# Reading a nanobody interface on a DsbA family protein, edit by edit

The target is a DsbA family protein from Fructilactobacillus, and the chain shown may be one domain of it. The binder is a nanobody. Residue numbers count straight along each chain.

Target sequence: MFEVYLFVNPACLKCLNSEREVTKVTEKLNCKVCLRFIPFISLGSINEANLLHIDSYQMTIDYKAALYQGGKKGRQFLQLIQELTLVKKRNYNDELAYHAALAVNLDLDMFKEDRLSSMVKENVSSDQKLVQEMGITNHDSLVMFDCNSSEHGVLVEKINNSQLKELFSDVINRNSFYNLKKLPNLRVL

Starting binder: QVQLVETGGGLVQAGGSLRLSCAASGRYFSRNNIAWFRQAPGTEREFVALITSQGITNYADSVKGRFVISRDNDKNMAYLQMNSLKSEDTAIYYCGASNTDFFFGLSKEERYDYWGQGTQVTVSS

Predicted starting complex, target first:
Amino acid sequence: MFEVYLFVNPACLKCLNSEREVTKVTEKLNCKVCLRFIPFISLGSINEANLLHIDSYQMTIDYKAALYQGGKKGRQFLQLIQELTLVKKRNYNDELAYHAALAVNLDLDMFKEDRLSSMVKENVSSDQKLVQEMGITNHDSLVMFDCNSSEHGVLVEKINNSQLKELFSDVINRNSFYNLKKLPNLRVL
Amino acid sequence: QVQLVETGGGLVQAGGSLRLSCAASGRYFSRNNIAWFRQAPGTEREFVALITSQGITNYADSVKGRFVISRDNDKNMAYLQMNSLKSEDTAIYYCGASNTDFFFGLSKEERYDYWGQGTQVTVSS
């Protein structure tokens, strides 16, 4: 069984496409795969989003709040608010967040409480500390490891759709990272 | 903030068993990853076992097959069942909590921001 982490900038359309592709590929796998989206937050990524009038920090907080009600619902919430803001060009505000929460069947009162909690802010901060310690410097990066062994993992930076399909095919068929050693954007963690 | 309190330590003969408990505060316990570490005098704090917020467990090789970590989110509790105890298991046992959704490398002490006061386990020969 494998853990899969996709590092995403909520304000990035390319990341939304990667999220959809990873979700699609992992749903078709022969073995159990646990998929998580981890927001990648930097001063640069926040500044880019602000220039586009997109509140990527609040989107991150709200995604983390939605996760308290389930991993799948949280991912669906993130993808919906990204669709509404990045594709439909709506401003991200409380009204849009509440609409999205209801659309993915969240308990709205719980969501409203959780999005204000210090625990969600600490959760975001804890993820960013680990991202920095692992040397993950780019959104659209993927980490994969066998959940029965936490000693070794694979990082692929700036993953594209063909690499994604190849990576999951090789991992599933071989239960290893053997054929991927030649990828220039791959390193062992 | 998360507050952690360990209980269940004590003196036990080699081959015996103990169950350690880690009581946590707050309604967000289910989102924390929990680990047990231990420290004998003159040594660094050593990883023993972890359980993620998603129920994934991992153990140090020295305790694998003898210790079982578990959690009860309804009671805000984590447990360490220690069986077939050896004198080498003598230490202060600490419960740590980590609030991250990125579970890689959780056997490292630096991953945990909250700690209990510890509970002494002494295994006599």

Everything below, structures and binding outcomes alike, is computational prediction; no laboratory measurement went into it.

## R31I

The starting design is the first reference. Its Arg31 sits in CDR1, the first binding loop, and lies against the target's Leu67 and Tyr68. This edit swaps a long, positively charged side chain for a shorter, greasy one.

Should the binder carry R31I, its affinity for the target is predicted to fall. Ile31 still rests on Tyr68 but no longer reaches Leu67. The likely reason is lost length and charge, since isoleucine offers neither. The reference stays as it was.

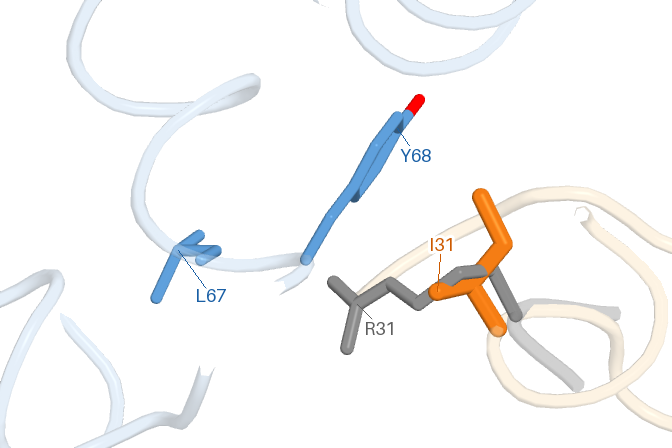
R31I, with the old side chain in gray, the new one in orange, and the target's Leu67 and Tyr68 in blue. Here and below, any dashes link polar atoms that lie close in one sampled model; the text counts only contacts that most of the models share.

## F102N

Phe102 is in CDR3, the longest binding loop. In the reference it nestles among the target's Tyr5, Phe7, Leu130, Met134 and Val143, a largely greasy group. Asparagine is smaller and polar.

Note on F102N: predicted binding goes down, and by a wide margin. The model finds no placement it can trust, so there are no new contacts to read. A polar side chain is probably a poor substitute for an aromatic ring in such oily surroundings. The edit is dropped.

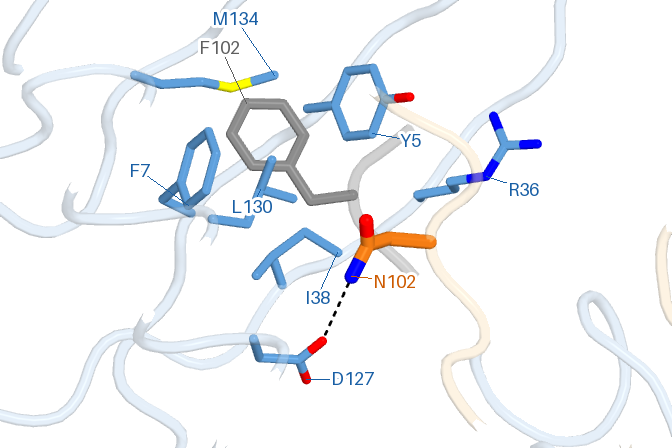
F102N, drawn with the target's Tyr5, Phe7, Arg36, Ile38, Asp127, Leu130 and Met134.

## Y28F

Tyr28, in CDR1, touches the target's Tyr68, Asp114, Ser117 and Met119, and also hydrogen-bonds with Asp114. Phenylalanine keeps the ring and removes only the hydroxyl, so this edit asks what that hydrogen bond is worth.

The predicted binding outcome for Y28F, with the reference as the point of comparison, is a wash. Phe28 stays against Tyr68 and Met119 while the contacts with Asp114 and Ser117 disappear. The ring seems to matter more here than the hydroxyl. The reference does not change.

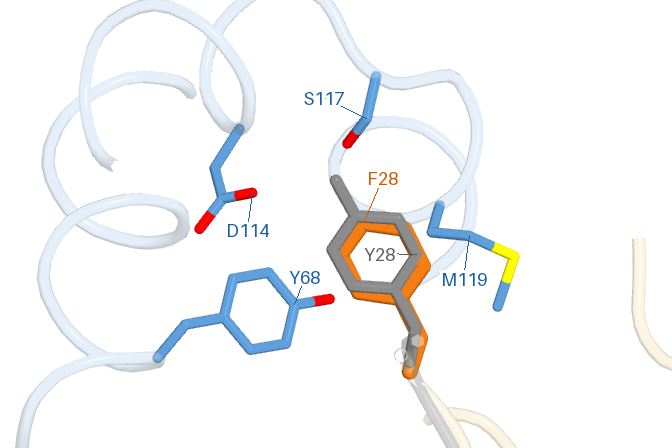
Y28F, drawn with the target's Tyr68, Asp114, Ser117 and Met119.

## Q54G, I56E and N99V

Three edits arrive together. In CDR2, Gln54 only grazes the target's Arg36, and Ile56 only grazes Glu3 and Cys147. In CDR3, Asn99 is far busier: its side chain hydrogen-bonds to Asn123 and to the backbone of Met119, its own backbone hydrogen-bonds to Asn123 and Ser126, and it lies against Asn123.

Should the binder carry Q54G, I56E and N99V, its affinity for the target is predicted to fall. Gly54 has no lasting contact, Glu56 ends up near the target's Glu3, and Val99 rests on Met119 and Asn123 without the hydrogen bonds. Two negative charges close together would be expected to hurt, but this step cannot divide the blame. None of the three is kept.

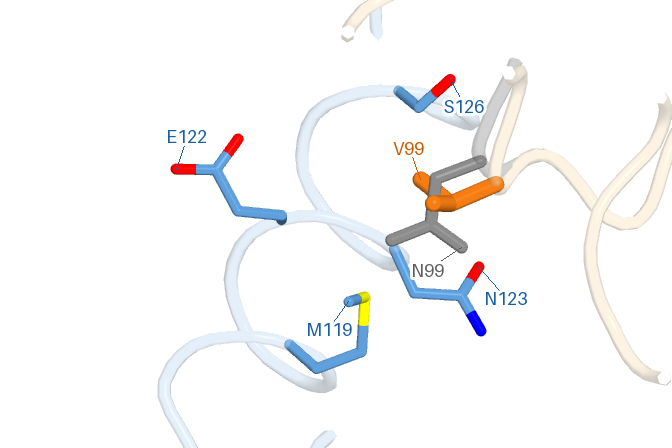
N99V from this set of edits, drawn with the target's Met119, Glu122, Asn123 and Ser126.

## R31D

Back to Arg31, still lying against the target's Leu67 and Tyr68. This time the positive side chain becomes a short, negative one.

Note on R31D: predicted binding goes down, and steeply. No trustworthy placement emerges. The neighbouring Arg27 pairs with the target's Glu113 and Asp114, so this region is acidic, and a negative charge on the binder is likely to be repelled. Arg31 remains in the reference.

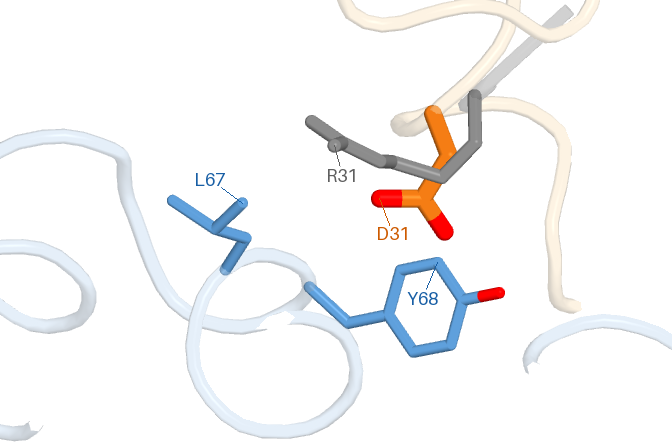
R31D, drawn with the target's Leu67 and Tyr68.

## Y28W, N99S and T100Y

Tyr28 and Asn99 have the contacts already described. Their companion Thr100, in CDR3, sits against the target's Ser126 and Leu130 and hydrogen-bonds with Asp127. The edits enlarge positions 28 and 100 and shrink position 99.

The predicted binding outcome for Y28W, N99S and T100Y, with the reference as the point of comparison, is a heavy loss. The model offers no dependable pose, so no contact explains the result. The added bulk may crowd the interface, but nothing here separates one edit from another. All three are discarded.

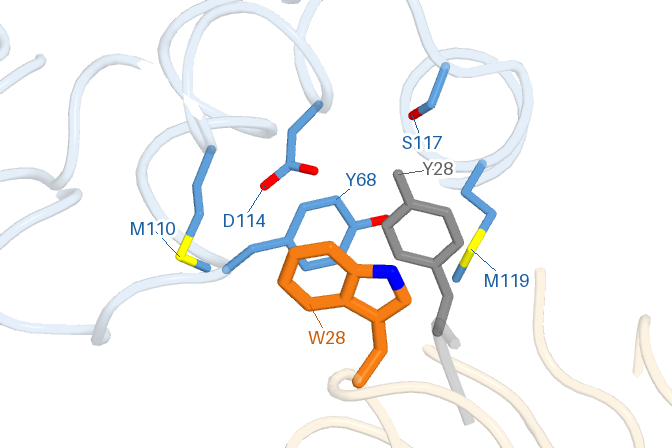
Y28W from this set of edits, drawn with the target's Tyr68, Met110, Asp114, Ser117 and Met119.

## F103E

Phe103, in CDR3, lies over the target's Arg36, and its backbone hydrogen-bonds to Tyr5. A glutamate here could pair with the arginine, but the target's Glu3 is also in the area.

Should the binder carry F103E, its affinity for the target is predicted to fall. The salt bridge with Arg36 does form, and the backbone hydrogen bond to Tyr5 survives. However, Glu103 also lies close to Glu3, and that repulsion may cancel what the new pairing brings. Phe103 stays in the reference.

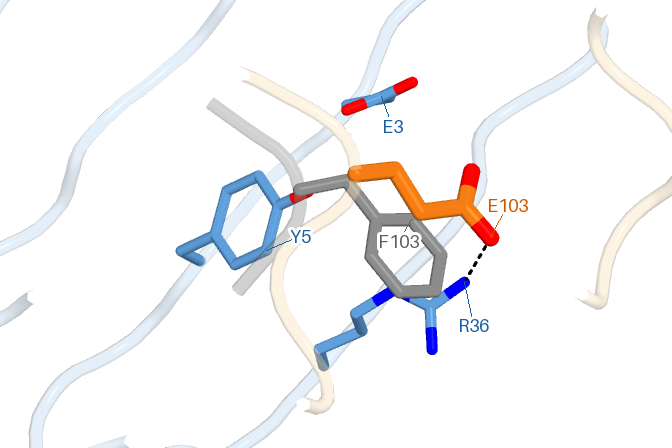
F103E, drawn with the target's Glu3, Tyr5 and Arg36.

## T100Y

Here the threonine edit is tried alone. Thr100 is small, touches the target's Ser126 and Leu130, and hydrogen-bonds with Asp127. Tyrosine also has a hydroxyl, but on a much larger side chain.

Note on T100Y: predicted binding goes down. Tyr100 keeps Ser126 but loses Leu130 and the hydrogen bond with Asp127. The bigger side chain probably does not fit where threonine did. The reference is unchanged.

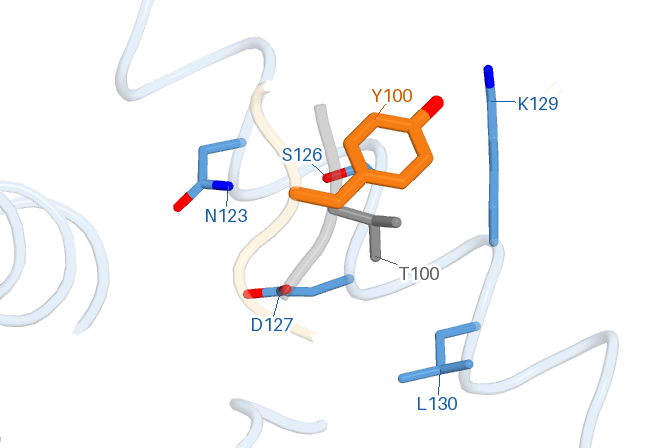
T100Y, drawn with the target's Asn123, Ser126, Asp127, Lys129 and Leu130.

## F104R

Phe104, in CDR3, touches a broad patch of the target: Met134, Phe145, Ser150, Glu151, His152, Gly153 and Leu189. Arginine is long enough to cover some of that ground, but it carries a charge.

The predicted binding outcome for F104R, with the reference as the point of comparison, is a large loss. Arg104 forms a salt bridge with Glu3, hydrogen-bonds to the backbone of Ser150 and still touches Phe145, but Met134 and Leu189 are left uncovered. Placing a charge where a greasy ring used to sit is the likely cost. Phe104 stays.

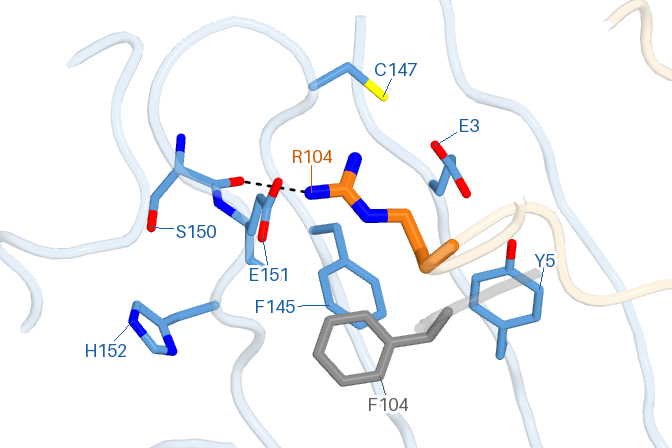
F104R, drawn with the target's Glu3, Tyr5, Phe145, Cys147, Ser150, Glu151 and His152.

## N99V

This edit, seen earlier in company, now stands alone. Asn99 has its network of hydrogen bonds with the target's Met119, Asn123 and Ser126. Valine's side chain can form none.

Should the binder carry N99V, its affinity for the target is predicted to rise. Val99 settles against Met119, Glu122 and Asn123, and its backbone still hydrogen-bonds to Asn123. A greasy side chain probably suits Met119 better than a polar one does. It also follows that Q54G and I56E, as a pair, were probably what weighed down the earlier set. N99V is carried forward into the reference.

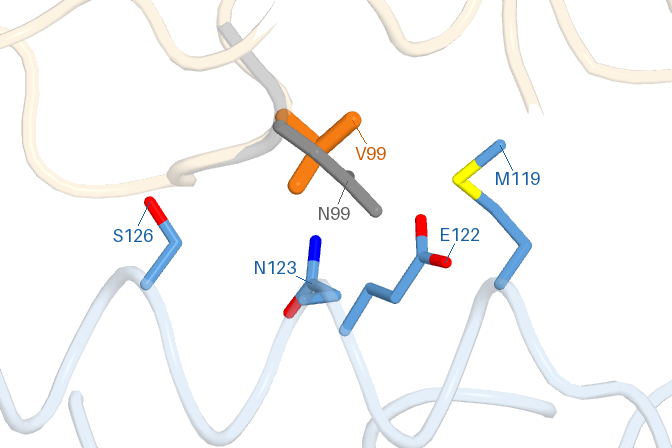
N99V on its own, drawn with the target's Met119, Glu122, Asn123 and Ser126.

## G105V

Gly105, in CDR3, has no side chain to offer, but its backbone hydrogen-bonds with the backbone of the target's Ser150. Valine adds bulk and a greasy surface.

Note on G105V: predicted binding goes down. Val105 gains contact with Leu130, but the hydrogen bond with Ser150 is lost and Thr100 lets go of Ser126 and Leu130. The added bulk may be pushing the loop out of a good arrangement. The reference keeps Gly105.

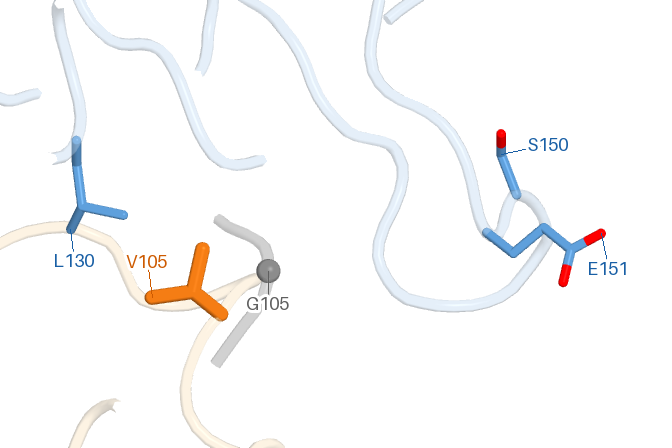
G105V, drawn with the target's Leu130, Ser150 and Glu151.

## S53Y, G105V and E110K

G105V returns with two partners. Ser53, in CDR2, has no lasting contact with the target. Glu110, in CDR3, hydrogen-bonds to Lys129 through its backbone. Gly105 has its backbone link to Ser150.

The predicted binding outcome for S53Y, G105V and E110K, with the reference as the point of comparison, is a gain. The binder shifts on the target, and Tyr53 now lies on Leu67 and Tyr68. Val105 only skims Met134, and Lys110 has no steady contact. The new aromatic contact is a plausible contributor, but the edits came together, so none can claim the credit. All three join the reference.

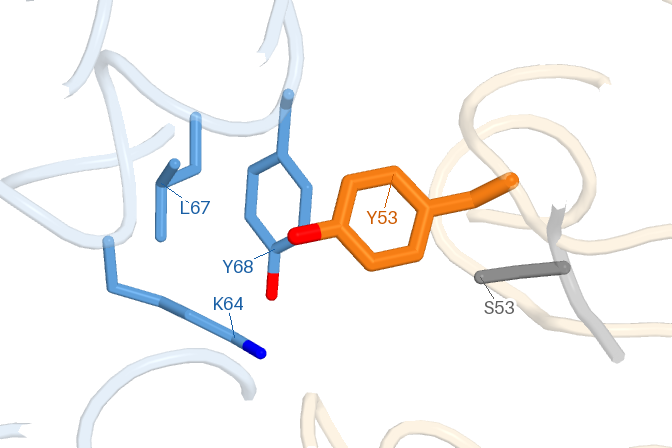
S53Y from this set of edits, drawn with the target's Lys64, Leu67 and Tyr68.

## Q54L and F102H

In the shifted pose, the side chain of Gln54 hydrogen-bonds to the backbone of the target's Leu67. Phe102 lies among Phe7, Ile38, Asp127, Leu130, Val131 and Met134. One edit removes a polar group and the other introduces one.

Should the binder carry Q54L and F102H, its affinity for the target is predicted to fall sharply. Leu54 merely brushes Tyr68, Gly70 and Gly71. His102 hydrogen-bonds with Asp127 but gives up Phe7, Val131 and Met134. Histidine is probably too polar for that greasy pocket, though the share owed to Q54L is unknown. Neither edit is kept.

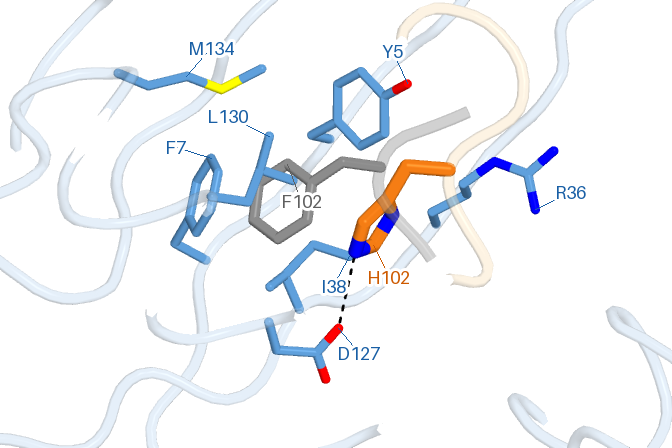
F102H from this pair, drawn with the target's Tyr5, Phe7, Arg36, Ile38, Asp127, Leu130 and Met134.

## N32L and R111Y

Asn32, in CDR1, has no steady contact with the target. Arg111, in CDR3, rests on Leu130 and forms a salt bridge with Glu133. The pair trades a polar residue for a greasy one, and a charge for an aromatic ring.

Note on N32L and R111Y: predicted binding goes up. Leu32 now sits against Met119, while Tyr111 keeps Leu130 and hydrogen-bonds with Glu133 in place of the salt bridge. Extra greasy contact at Met119 is one likely help, but the two edits are not separated. Both are carried forward.

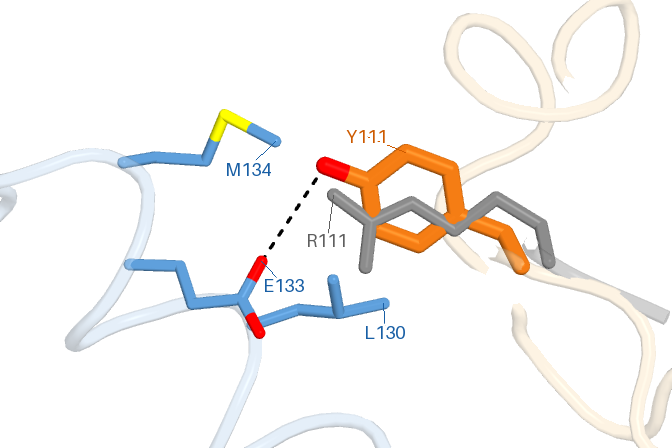
R111Y from this pair, drawn with the target's Leu130, Glu133 and Met134.

## F102Y and D113L

Phe102 now touches the target's Phe7, Ile38, Asp127, Leu130 and Val131. Asp113, also in CDR3, lies near the target's Glu122, a pairing of like charges. F102Y adds just a hydroxyl, and D113L removes the negative charge.

The predicted binding outcome for F102Y and D113L, with the reference as the point of comparison, is a severe loss. Tyr102 hydrogen-bonds with Asp127 but leaves Phe7 and Val131, and Leu113 rests on Glu122. The added hydroxyl may be unwelcome in a greasy pocket, although D113L could share the blame. The reference stands.

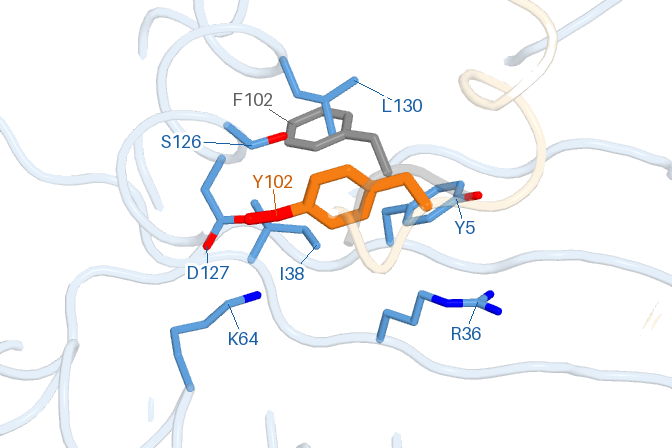
F102Y from this pair, drawn with the target's Tyr5, Arg36, Ile38, Lys64, Ser126, Asp127 and Leu130.

## T52N, I56E and D113N

In CDR2, Thr52 has no steady contact and Ile56 just grazes the target's Arg36. Asp113 still lies near Glu122. These edits put a negative charge near the arginine and take one away near the glutamate.

Should the binder carry T52N, I56E and D113N, its affinity for the target is predicted to hold steady. Glu56 does form a salt bridge with Arg36, while Asn52 and Asn113 make only fleeting contact. The bridge may cost about as much in lost contact with water as it returns. The reference is not updated.

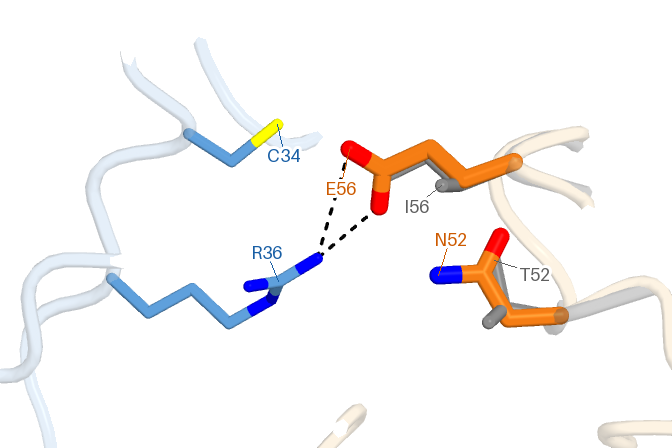
I56E and T52N from this set of edits, drawn with the target's Cys34 and Arg36.

## T52N, I56E and K108R

The same CDR2 pair comes back with a different partner. Lys108, in CDR3, has no steady contact with the target, and arginine preserves its positive charge.

Note on T52N, I56E and K108R: predicted binding stays put. Glu56 again pairs with Arg36, Asn52 grazes the same residue, and Arg108 touches nothing lasting. Swapping one positive side chain for another away from the target would be expected to change little. The reference remains the same.

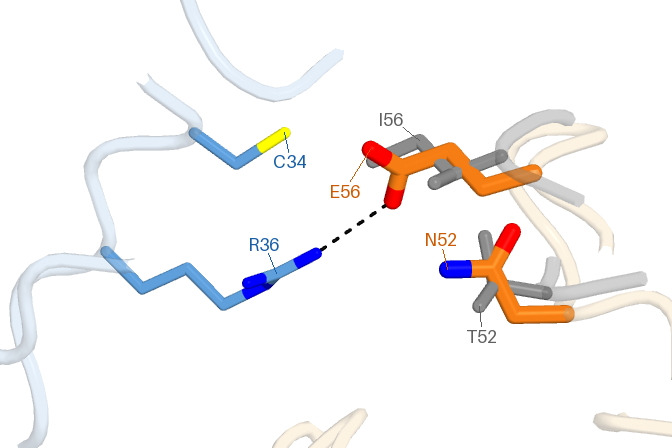
I56E and T52N alongside K108R, drawn with the target's Cys34 and Arg36.

## R31I, V99N and T100V

In the current reference, Arg31 rests on the target's Tyr68 and forms a salt bridge with Asp114. Val99 touches Met119, Glu122 and Asn123, with a backbone hydrogen bond to Asn123. Thr100 hydrogen-bonds with Asp127. V99N restores the starting residue.

The predicted binding outcome for R31I, V99N and T100V, with the reference as the point of comparison, is a large loss. The binder shifts, Ile31 keeps only Tyr68, Asn99 keeps only Asn123, and Val100 barely meets Ser126 and Leu130. Isoleucine cannot replace arginine's charge, nor valine threonine's hydrogen bond, but the individual costs remain unknown. All three are rejected.

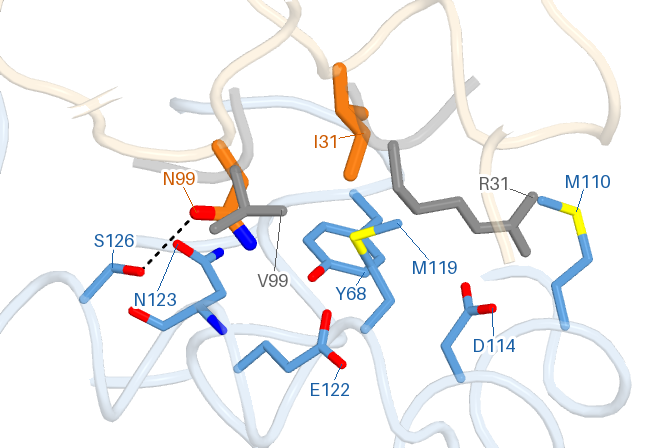
V99N and R31I from this set of edits, drawn with the target's Tyr68, Met110, Asp114, Met119, Glu122, Asn123 and Ser126.

## The design that comes out ahead

The overall best is the reference formed when N32L and R111Y joined N99V, S53Y, G105V and E110K. Its binding is predicted to be far better than that of the starting design.

Final binder: QVQLVETGGGLVQAGGSLRLSCAASGRYFSRLNIAWFRQAPGTEREFVALITYQGITNYADSVKGRFVISRDNDKNMAYLQMNSLKSEDTAIYYCGASVTDFFFVLSKEKYYDYWGQGTQVTVSS

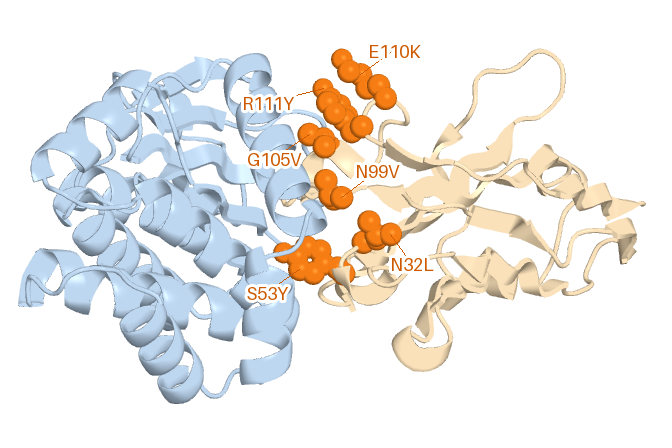
The whole final complex, with the target in pale blue, the binder in pale orange, and the side chains that differ from the start as orange spheres.

## What this target wants from a binder

The predictions favor a greasy, aromatic core in CDR3. Position 102 matters most clearly: asparagine alone fails badly, and histidine and tyrosine fail in pairs, so plain phenylalanine is the safest choice among the target's Phe7, Ile38, Leu130 and Val131. Phe104 also deserves protection, since arginine there is predicted to be costly. At 103, phenylalanine is favored over glutamate, which meets Glu3 as well as Arg36.

Around Met119, the predictions favor a small greasy residue at 99, where valine helps on its own. Leucine at 32 looks promising, but was only seen alongside R111Y. Position 100 suits threonine, which is compact and able to hydrogen-bond with Asp127; tyrosine alone does worse, and valine appears only in a losing set.

The acidic patch at Glu113 and Asp114 calls for positive charge. Arg31 should stay, as isoleucine weakens predicted binding and aspartate damages it badly. At 28, an aromatic ring seems to be enough, with or without its hydroxyl.

Other lessons are more tentative. Tyrosine at 53 gives Leu67 and Tyr68 an aromatic partner, but arrived with other edits. Gln54 is probably worth keeping, as both sets that replaced it lost. Valine at 105 lost alone and won in company, so it depends on its surroundings. A new salt bridge is no guarantee either: the ones to Arg36 brought no predicted gain. What to avoid, above all, is polarity or charge in the greasy CDR3 pocket, and negative charge beside the target's own acids.